The target is a carrier domain-containing protein from a Bacteroidota bacterium.

Target sequence: MDKREIREFVVGLLKEKLLLFDISGDELNDKFDLVKSGLLDSMAFIDLIAETEEKYEIEIDFEKLADSPGFSTMGGLISFIINA

Starting binder sequence: DDRLRRLREYRRRRGISAESLIRFRLRVLKKLIEGVEEDVDVEDRVQKFAEDLLEDVFRELANEAPDENDPLAVEFMDLYEDFEEKAAAAKRR

Co-folded model of the target and the binder:
Amino acid sequence: MDKREIREFVVGLLKEKLLLFDISGDELNDKFDLVKSGLLDSMAFIDLIAETEEKYEIEIDFEKLADSPGFSTMGGLISFIINA
Amino acid sequence: DDRLRRLREYRRRRGISAESLIRFRLRVLKKLIEGVEEDVDVEDRVQKFAEDLLEDVFRELANEAPDENDPLAVEFMDLYEDFEEKAAAAKRR
């Protein structure tokens, strides 16, 4: 899996929410926190994970995800997905 | 209610324990609470998400932790109190 490809996929899943919240691409850097920003609650986050699992035919361990540094940031989430 | 049903169906399909998902949701709740503290003018959507998450986790917890002494119930109550404190502090500004 390619980091750039995964980022594009995740941004695609978030597209409607980003438009609704008027969040620009400049703001959506690796340190952007999808949860602290109010963009995703836990169910939406789990939905994003479920969509990712289906796309790449992988299983994501929520206990390991929750323990990873920056799990709710764009960069941390993408890094976790690459290494799953 | 429909979202909670879908979550349970997903959990069962994946074979993920209810405990594991509740823990993940508590970690997300902690992040939402941090967002409330960091925002001088608390955005309604962040506060709303935290309130919805508290209600949803409470419902799921009632199915899995039958009493208030369960470690998950204790952790939930600590986060709930922290949310109320932070929300009140943000409004006093």
């Amino acid at each position: 899996m390619d980091k750039r490809e995964i980022r594009e996929f995740v941004v695609g899943l978030l597209k409607e929410k980003l438009l609704l919240f008027d969040i620009s691409g400049d703001e959506l850097n690796d340190k952007f926190d999808l949860v602290k920003s109010g963009l995703l609650d836990s169910m939406a986050f789990i939905d994003l994970i479920a969509e990712t699992e289906e796309k790449y035919e992988i299983e994501i361990d929520f206990e390991k995800l929750a323990d990873s540094p920056g799990f709710s940031t764009m960069g941390g989430l993408i890094s976790f997905i690459i290494n799953a | 209610d429909d979202r909670l049903r879908r979550l349970r169906e997903y959990r069962r399909r994946r074979g993920i324990s209810a405990e594991s998902l509740i823990r993940f949701r508590l970690r997300v709740l902690k992040k939402l609470i941090e967002g409330v503290e960091e925002d001088v003018d608390v955005e309604d959507r962040v506060q709303k998400f935290a309130e919805d998450l508290l209600e949803d986790v409470f419902r799921e917890l009632a199915n899995e932790a039958p009493d208030e002494n369960d470690p998950l119930a204790v952790e939930f109550m600590d986060l709930y109190e922290d949310f109320e404190e932070k929300a009140a502090a943000a409004k006093r500004r």

Every structure here is modelled, and every gain, loss or lack of change is a computational estimate rather than a measurement.

The first step changes the binder's Arg14 to Thr, Phe24 to Trp and Arg27 to Leu, and predicted binding is far weaker. No reliable complex emerges, so only the original contacts offer clues. Arg14 forms salt bridges with the target's Glu53 and Glu59, while Phe24 nestles among the target's Phe45, Ile46, Phe62, Leu65, Ala66 and Phe71, and Arg27 rests at that patch's edge. Lost charge pairing or an oversized ring could be responsible.

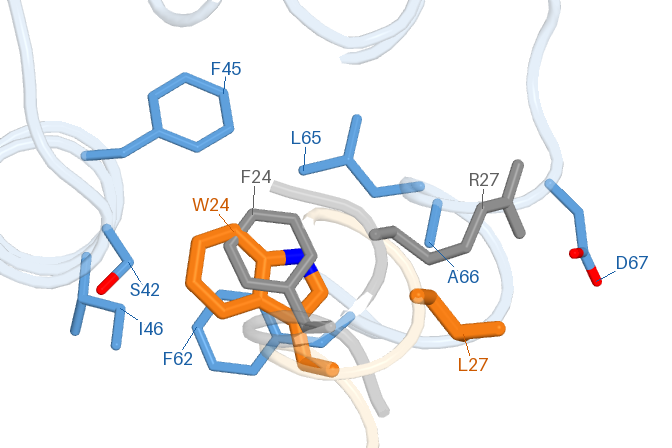
Phe24 to Trp and Arg27 to Leu near the target's Phe45, Phe62 and Ala66, with old side chains gray, new ones orange and target residues blue. Dashes in these pictures mark polar contacts in a single prediction; the description keeps to bonds found in a majority of the models.

Arg45 to Ser, in the binder's third helix, is predicted to impair binding. Arginine lies against the target's Phe21 and hydrogen-bonds to the backbone of its Ser37. Serine keeps neither contact, probably because it is too short.

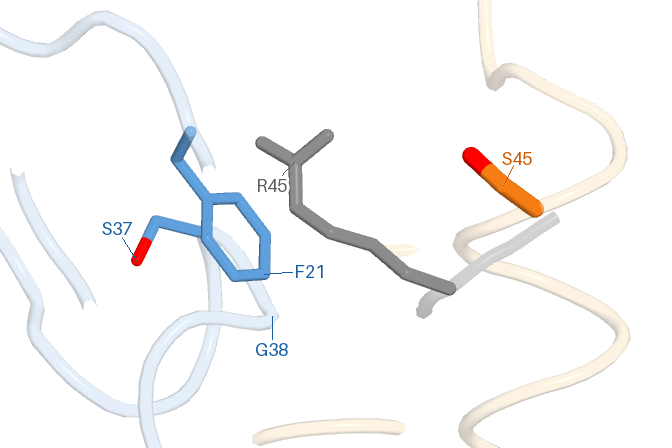
Arg45 to Ser beside the target's Phe21, Ser37 and Gly38.

With Arg25 to Glu, Leu32 to Lys and Asp56 to Asn, the design ranks worse. Arg25, on the second helix, hydrogen-bonds to the target's Ser42 and lies along its Met43 and Ile46, whereas glutamate only rests against Ser42. Lys32 adds a backbone hydrogen bond to the target's Val35, and position 56 stays marginal. Losing arginine's reach is a plausible cause, though untested alone.

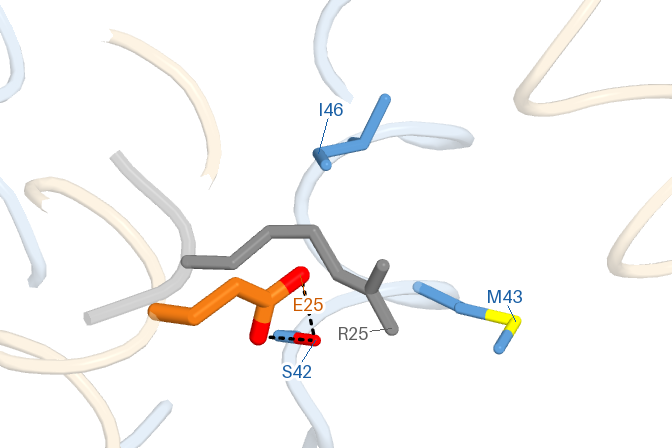
Arg25 to Glu near the target's Ser42, Met43 and Ile46.

Combining Tyr10 to Phe, Arg14 to Lys and Val46 to Asn leaves predicted binding about the same. On the first helix, Phe10 keeps tyrosine's nonpolar contacts but cannot hydrogen-bond to the target's Glu53. Lys14 still pairs with Glu53, trading the target's Glu59 for the backbone of its Ile60. Asn46 gains hydrogen bonds to the target's backbone at Lys36 and Gly38. These changes may cancel, and none is kept.

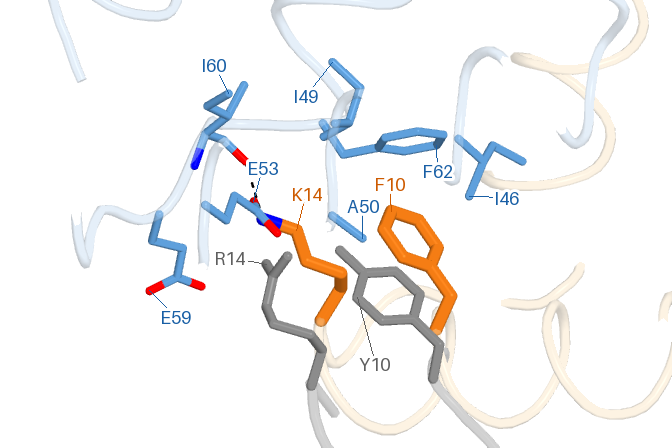
Tyr10 to Phe and Arg14 to Lys near the target's Glu53, Glu59 and Phe62.

The next step makes Leu4 to Glu, Glu34 to Ser and Asp56 to Asn, and ranks about level with the working design. Glu4 touches the target's Met43 as leucine does, Ser34 only grazes the target's Lys36, and Asn56 has no lasting contact. These positions seem tolerant, but the starting sequence stays.

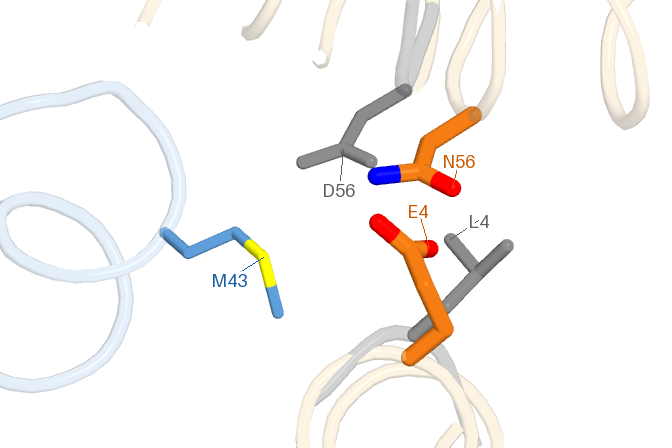
Leu4 to Glu and Asp56 to Asn around the target's Met43.

Leu4 to Ile, Phe24 to Asp and Arg45 to Gln together are expected to reduce affinity sharply. The complex cannot be modelled with confidence. Asp24 is a natural suspect, since burying a charge in the target's hydrophobic patch is costly, but replacing Arg45 may contribute too.

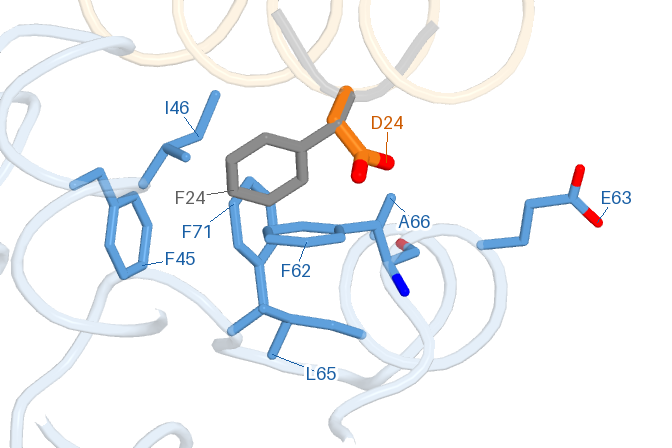
Phe24 to Asp, overlaid on the earlier design's pose, among the target's Phe45, Ile46, Phe62 and Phe71.

Val46 to Asp alone gives what is expected to be a weaker binder. Valine skims the target's Lys36, Ser37 and Gly38, and aspartate makes no persistent contact. The contacts explain little, although a negative charge may suit this loop's backbone less well than the neutral asparagine tried earlier.

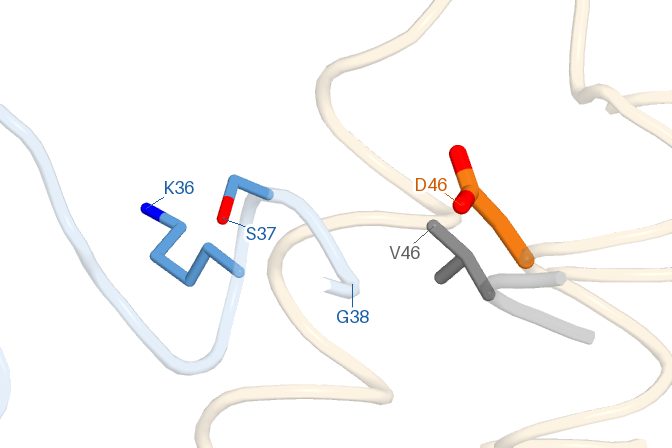
Val46 to Asp by the target's Lys36, Ser37 and Gly38.

After Leu21 to Tyr, Arg25 to Glu and Gly35 to Ser, all in the second helix, the design ranks far worse. Tyr21 loses leucine's contact with the target's Phe62. Glu25 hydrogen-bonds to the target's Ser42 but again misses its Met43 and Ile46. Ser35 gains a backbone hydrogen bond to the target's Lys36, which perhaps cannot repay the lost hydrophobic packing.

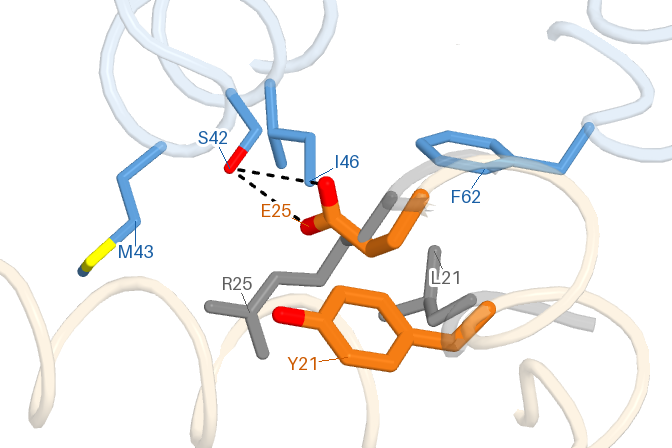
Leu21 to Tyr and Arg25 to Glu near the target's Ser42, Ile46 and Phe62.

Phe49 to Gln, in the third helix, is predicted to improve binding. Phenylalanine lies over the target's Gly38, Leu40 and Asp41. Glutamine gives up Leu40 but hydrogen-bonds to the Gly38 backbone, and the binder's Arg45 now also settles against Gly38. An amide probably suits this loop's exposed polar groups better than a ring does. This variant becomes the working design.

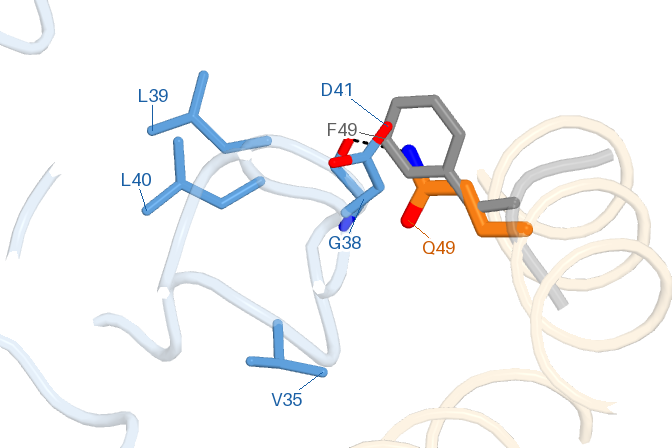
Phe49 to Gln against the target's Gly38, Leu40 and Asp41.

Predicted binding is essentially unchanged by Ala73 to Ser. Neither side chain engages the target from this fourth-helix position, and alanine stays.

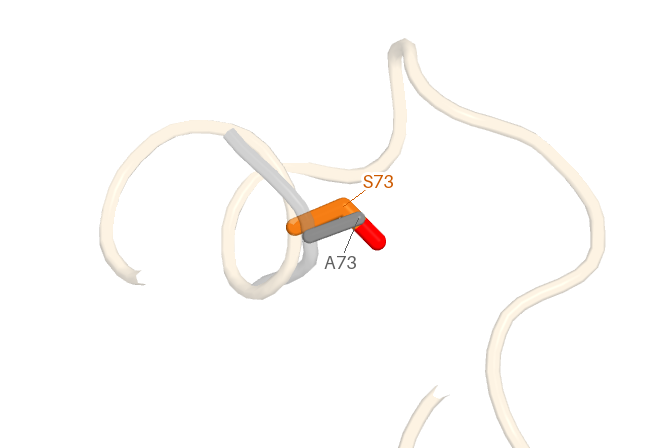
Ala73 to Ser, with no target residue close enough to draw.

Val28 to Ile also ranks about the same. Isoleucine keeps valine's contacts with the target's Val35, Ser42 and Phe71 and reaches its Phe45, but the binder's Ser20, Leu21 and Arg27 each lose some packing. The extra carbon seems to fit without a net gain, and is not adopted at this step.

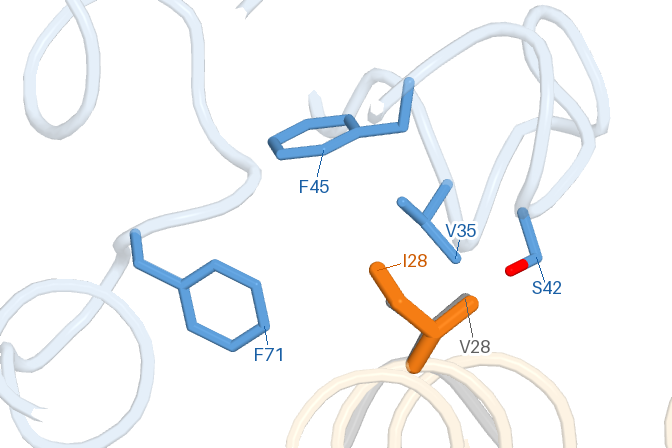
Val28 to Ile among the target's Val35, Ser42, Phe45 and Phe71.

Phe24 to Tyr has little effect on expected affinity. The ring stays in the hydrophobic patch and gains a hydrogen bond to the target's Ser42 backbone, but leaves its Leu65 and Ala66. The binder's Tyr10 and Leu21 also slip off the target's Phe62. The new bond may merely offset lost packing, and phenylalanine remains.

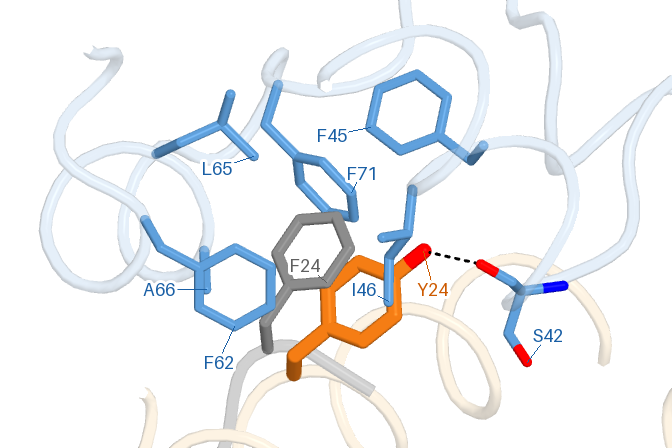
Phe24 to Tyr near the target's Ser42, Phe45, Phe62 and Leu65.

Arg27 to Gln, Val28 to Arg and Arg45 to Tyr yield what is expected to be a much weaker binder. No dependable pose is found. Arg28 would push a long, charged side chain toward the target's Val35 and Phe71, and Tyr45 may not reproduce arginine's hydrogen bonds to the target's Ser37 and Gly38.

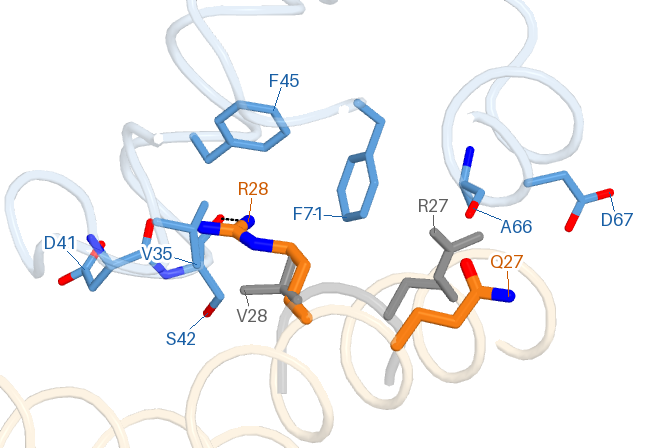
Arg27 to Gln and Val28 to Arg near the target's Val35, Asp67 and Phe71.

On its own, Arg27 to Gln leaves the ranking about where it was, and is not kept. Glutamine still touches the target's Ala66 and Phe71, while losing a backbone hydrogen bond to Ala66 and a salt bridge to the target's Asp67. Those bonds appear dispensable, which points to position 28, position 45 or the combination in the previous step.

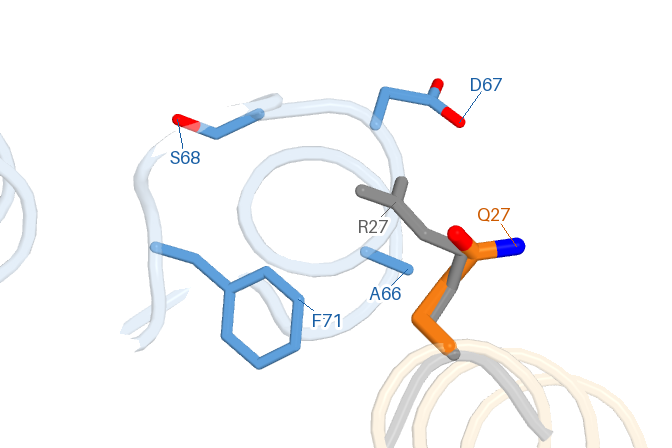
Arg27 to Gln beside the target's Ala66, Asp67 and Phe71.

With Val28 to Ile, Gly35 to Ala and Leu54 to Ile, predicted binding is stronger. Ile28 touches the same target residues as valine, Ala35 rests on the target's Lys36 where glycine hardly reached, and position 54 has no regular contact either way. Alanine also generally stabilizes helices relative to glycine. Ile28 alone was neutral, so the gain may come from the other substitutions or the combination. All three enter the working design.

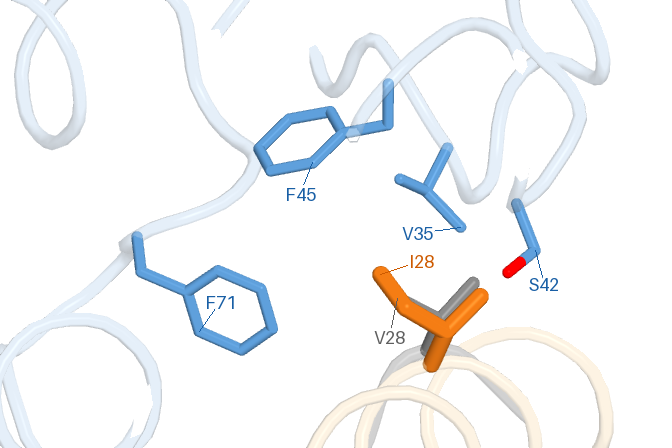
Val28 to Ile near the target's Val35, Ser42 and Phe71.

Glu68 to Asp makes no appreciable difference to predicted binding. This binder loop position keeps its charge and stays clear of the target, and glutamate is retained.

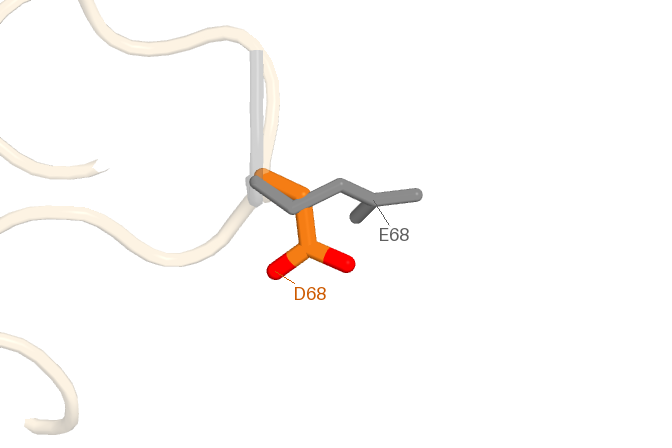
Glu68 to Asp, with no target residue within drawing range.

Phe24 to Tyr, Arg27 to Phe and Gln49 to Arg are together predicted to impair binding severely. Tyr24 again bonds to the target's Ser42 backbone, Phe27 trades the salt bridge with the target's Asp67 for packing on its Pro69 and Phe71, and Arg49 keeps glutamine's contacts. Elsewhere, the binder's Leu21 loses the target's Ile46 and Phe62, and Arg25 loses its hydrogen bond. Neighboring bulky rings might displace the helix, but the contacts do not settle the cause.

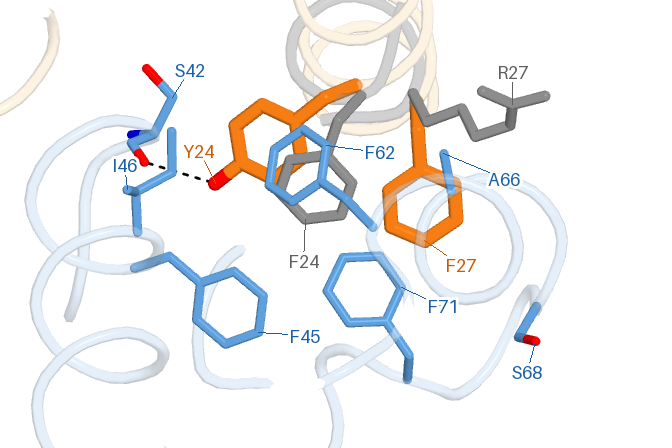
Phe24 to Tyr and Arg27 to Phe near the target's Ser42, Phe62, Ala66 and Phe71.

The best design overall carries Val28 to Ile, Gly35 to Ala, Phe49 to Gln and Leu54 to Ile. It ranks far better than the starting binder, and its interface is predicted with confidence.

Final sequence: DDRLRRLREYRRRRGISAESLIRFRLRILKKLIEAVEEDVDVEDRVQKQAEDLIEDVFRELANEAPDENDPLAVEFMDLYEDFEEKAAAAKRR

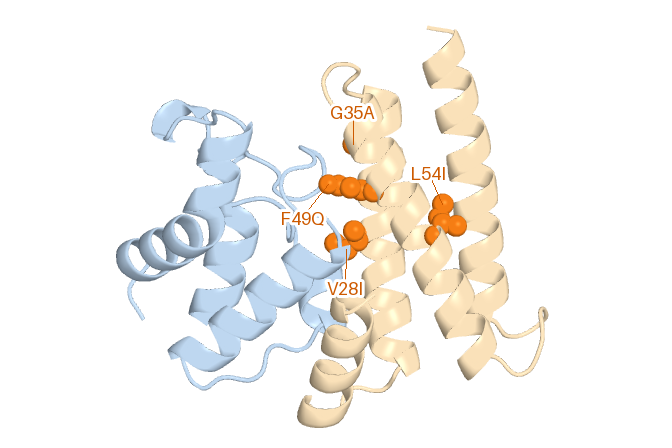
The final complex, with the target pale blue, the binder pale orange and side chains that differ from the start as orange spheres.

The predictions favor a binder that covers the target's hydrophobic patch around Phe45, Ile46, Phe62 and Phe71, using Phe or Tyr at position 24, leucine at 21 and Val or Ile at 28. Around that core they favor keeping Arg25 near the target's Ser42 and a positive side chain at 14 facing its Glu53. Along the target's loop from Lys36 to Asp41, they favor long hydrogen-bond donors, namely Arg45 and Gln49. Ala35 and Ile54 are supported only as part of a combination.

Single substitutions argue against shortening the binder's Arg45 to serine or placing aspartate at 46. With less certainty, combined substitutions argue against charges at 24 or 28, glutamate at 25, and extra bulk at 21, 24 and 27.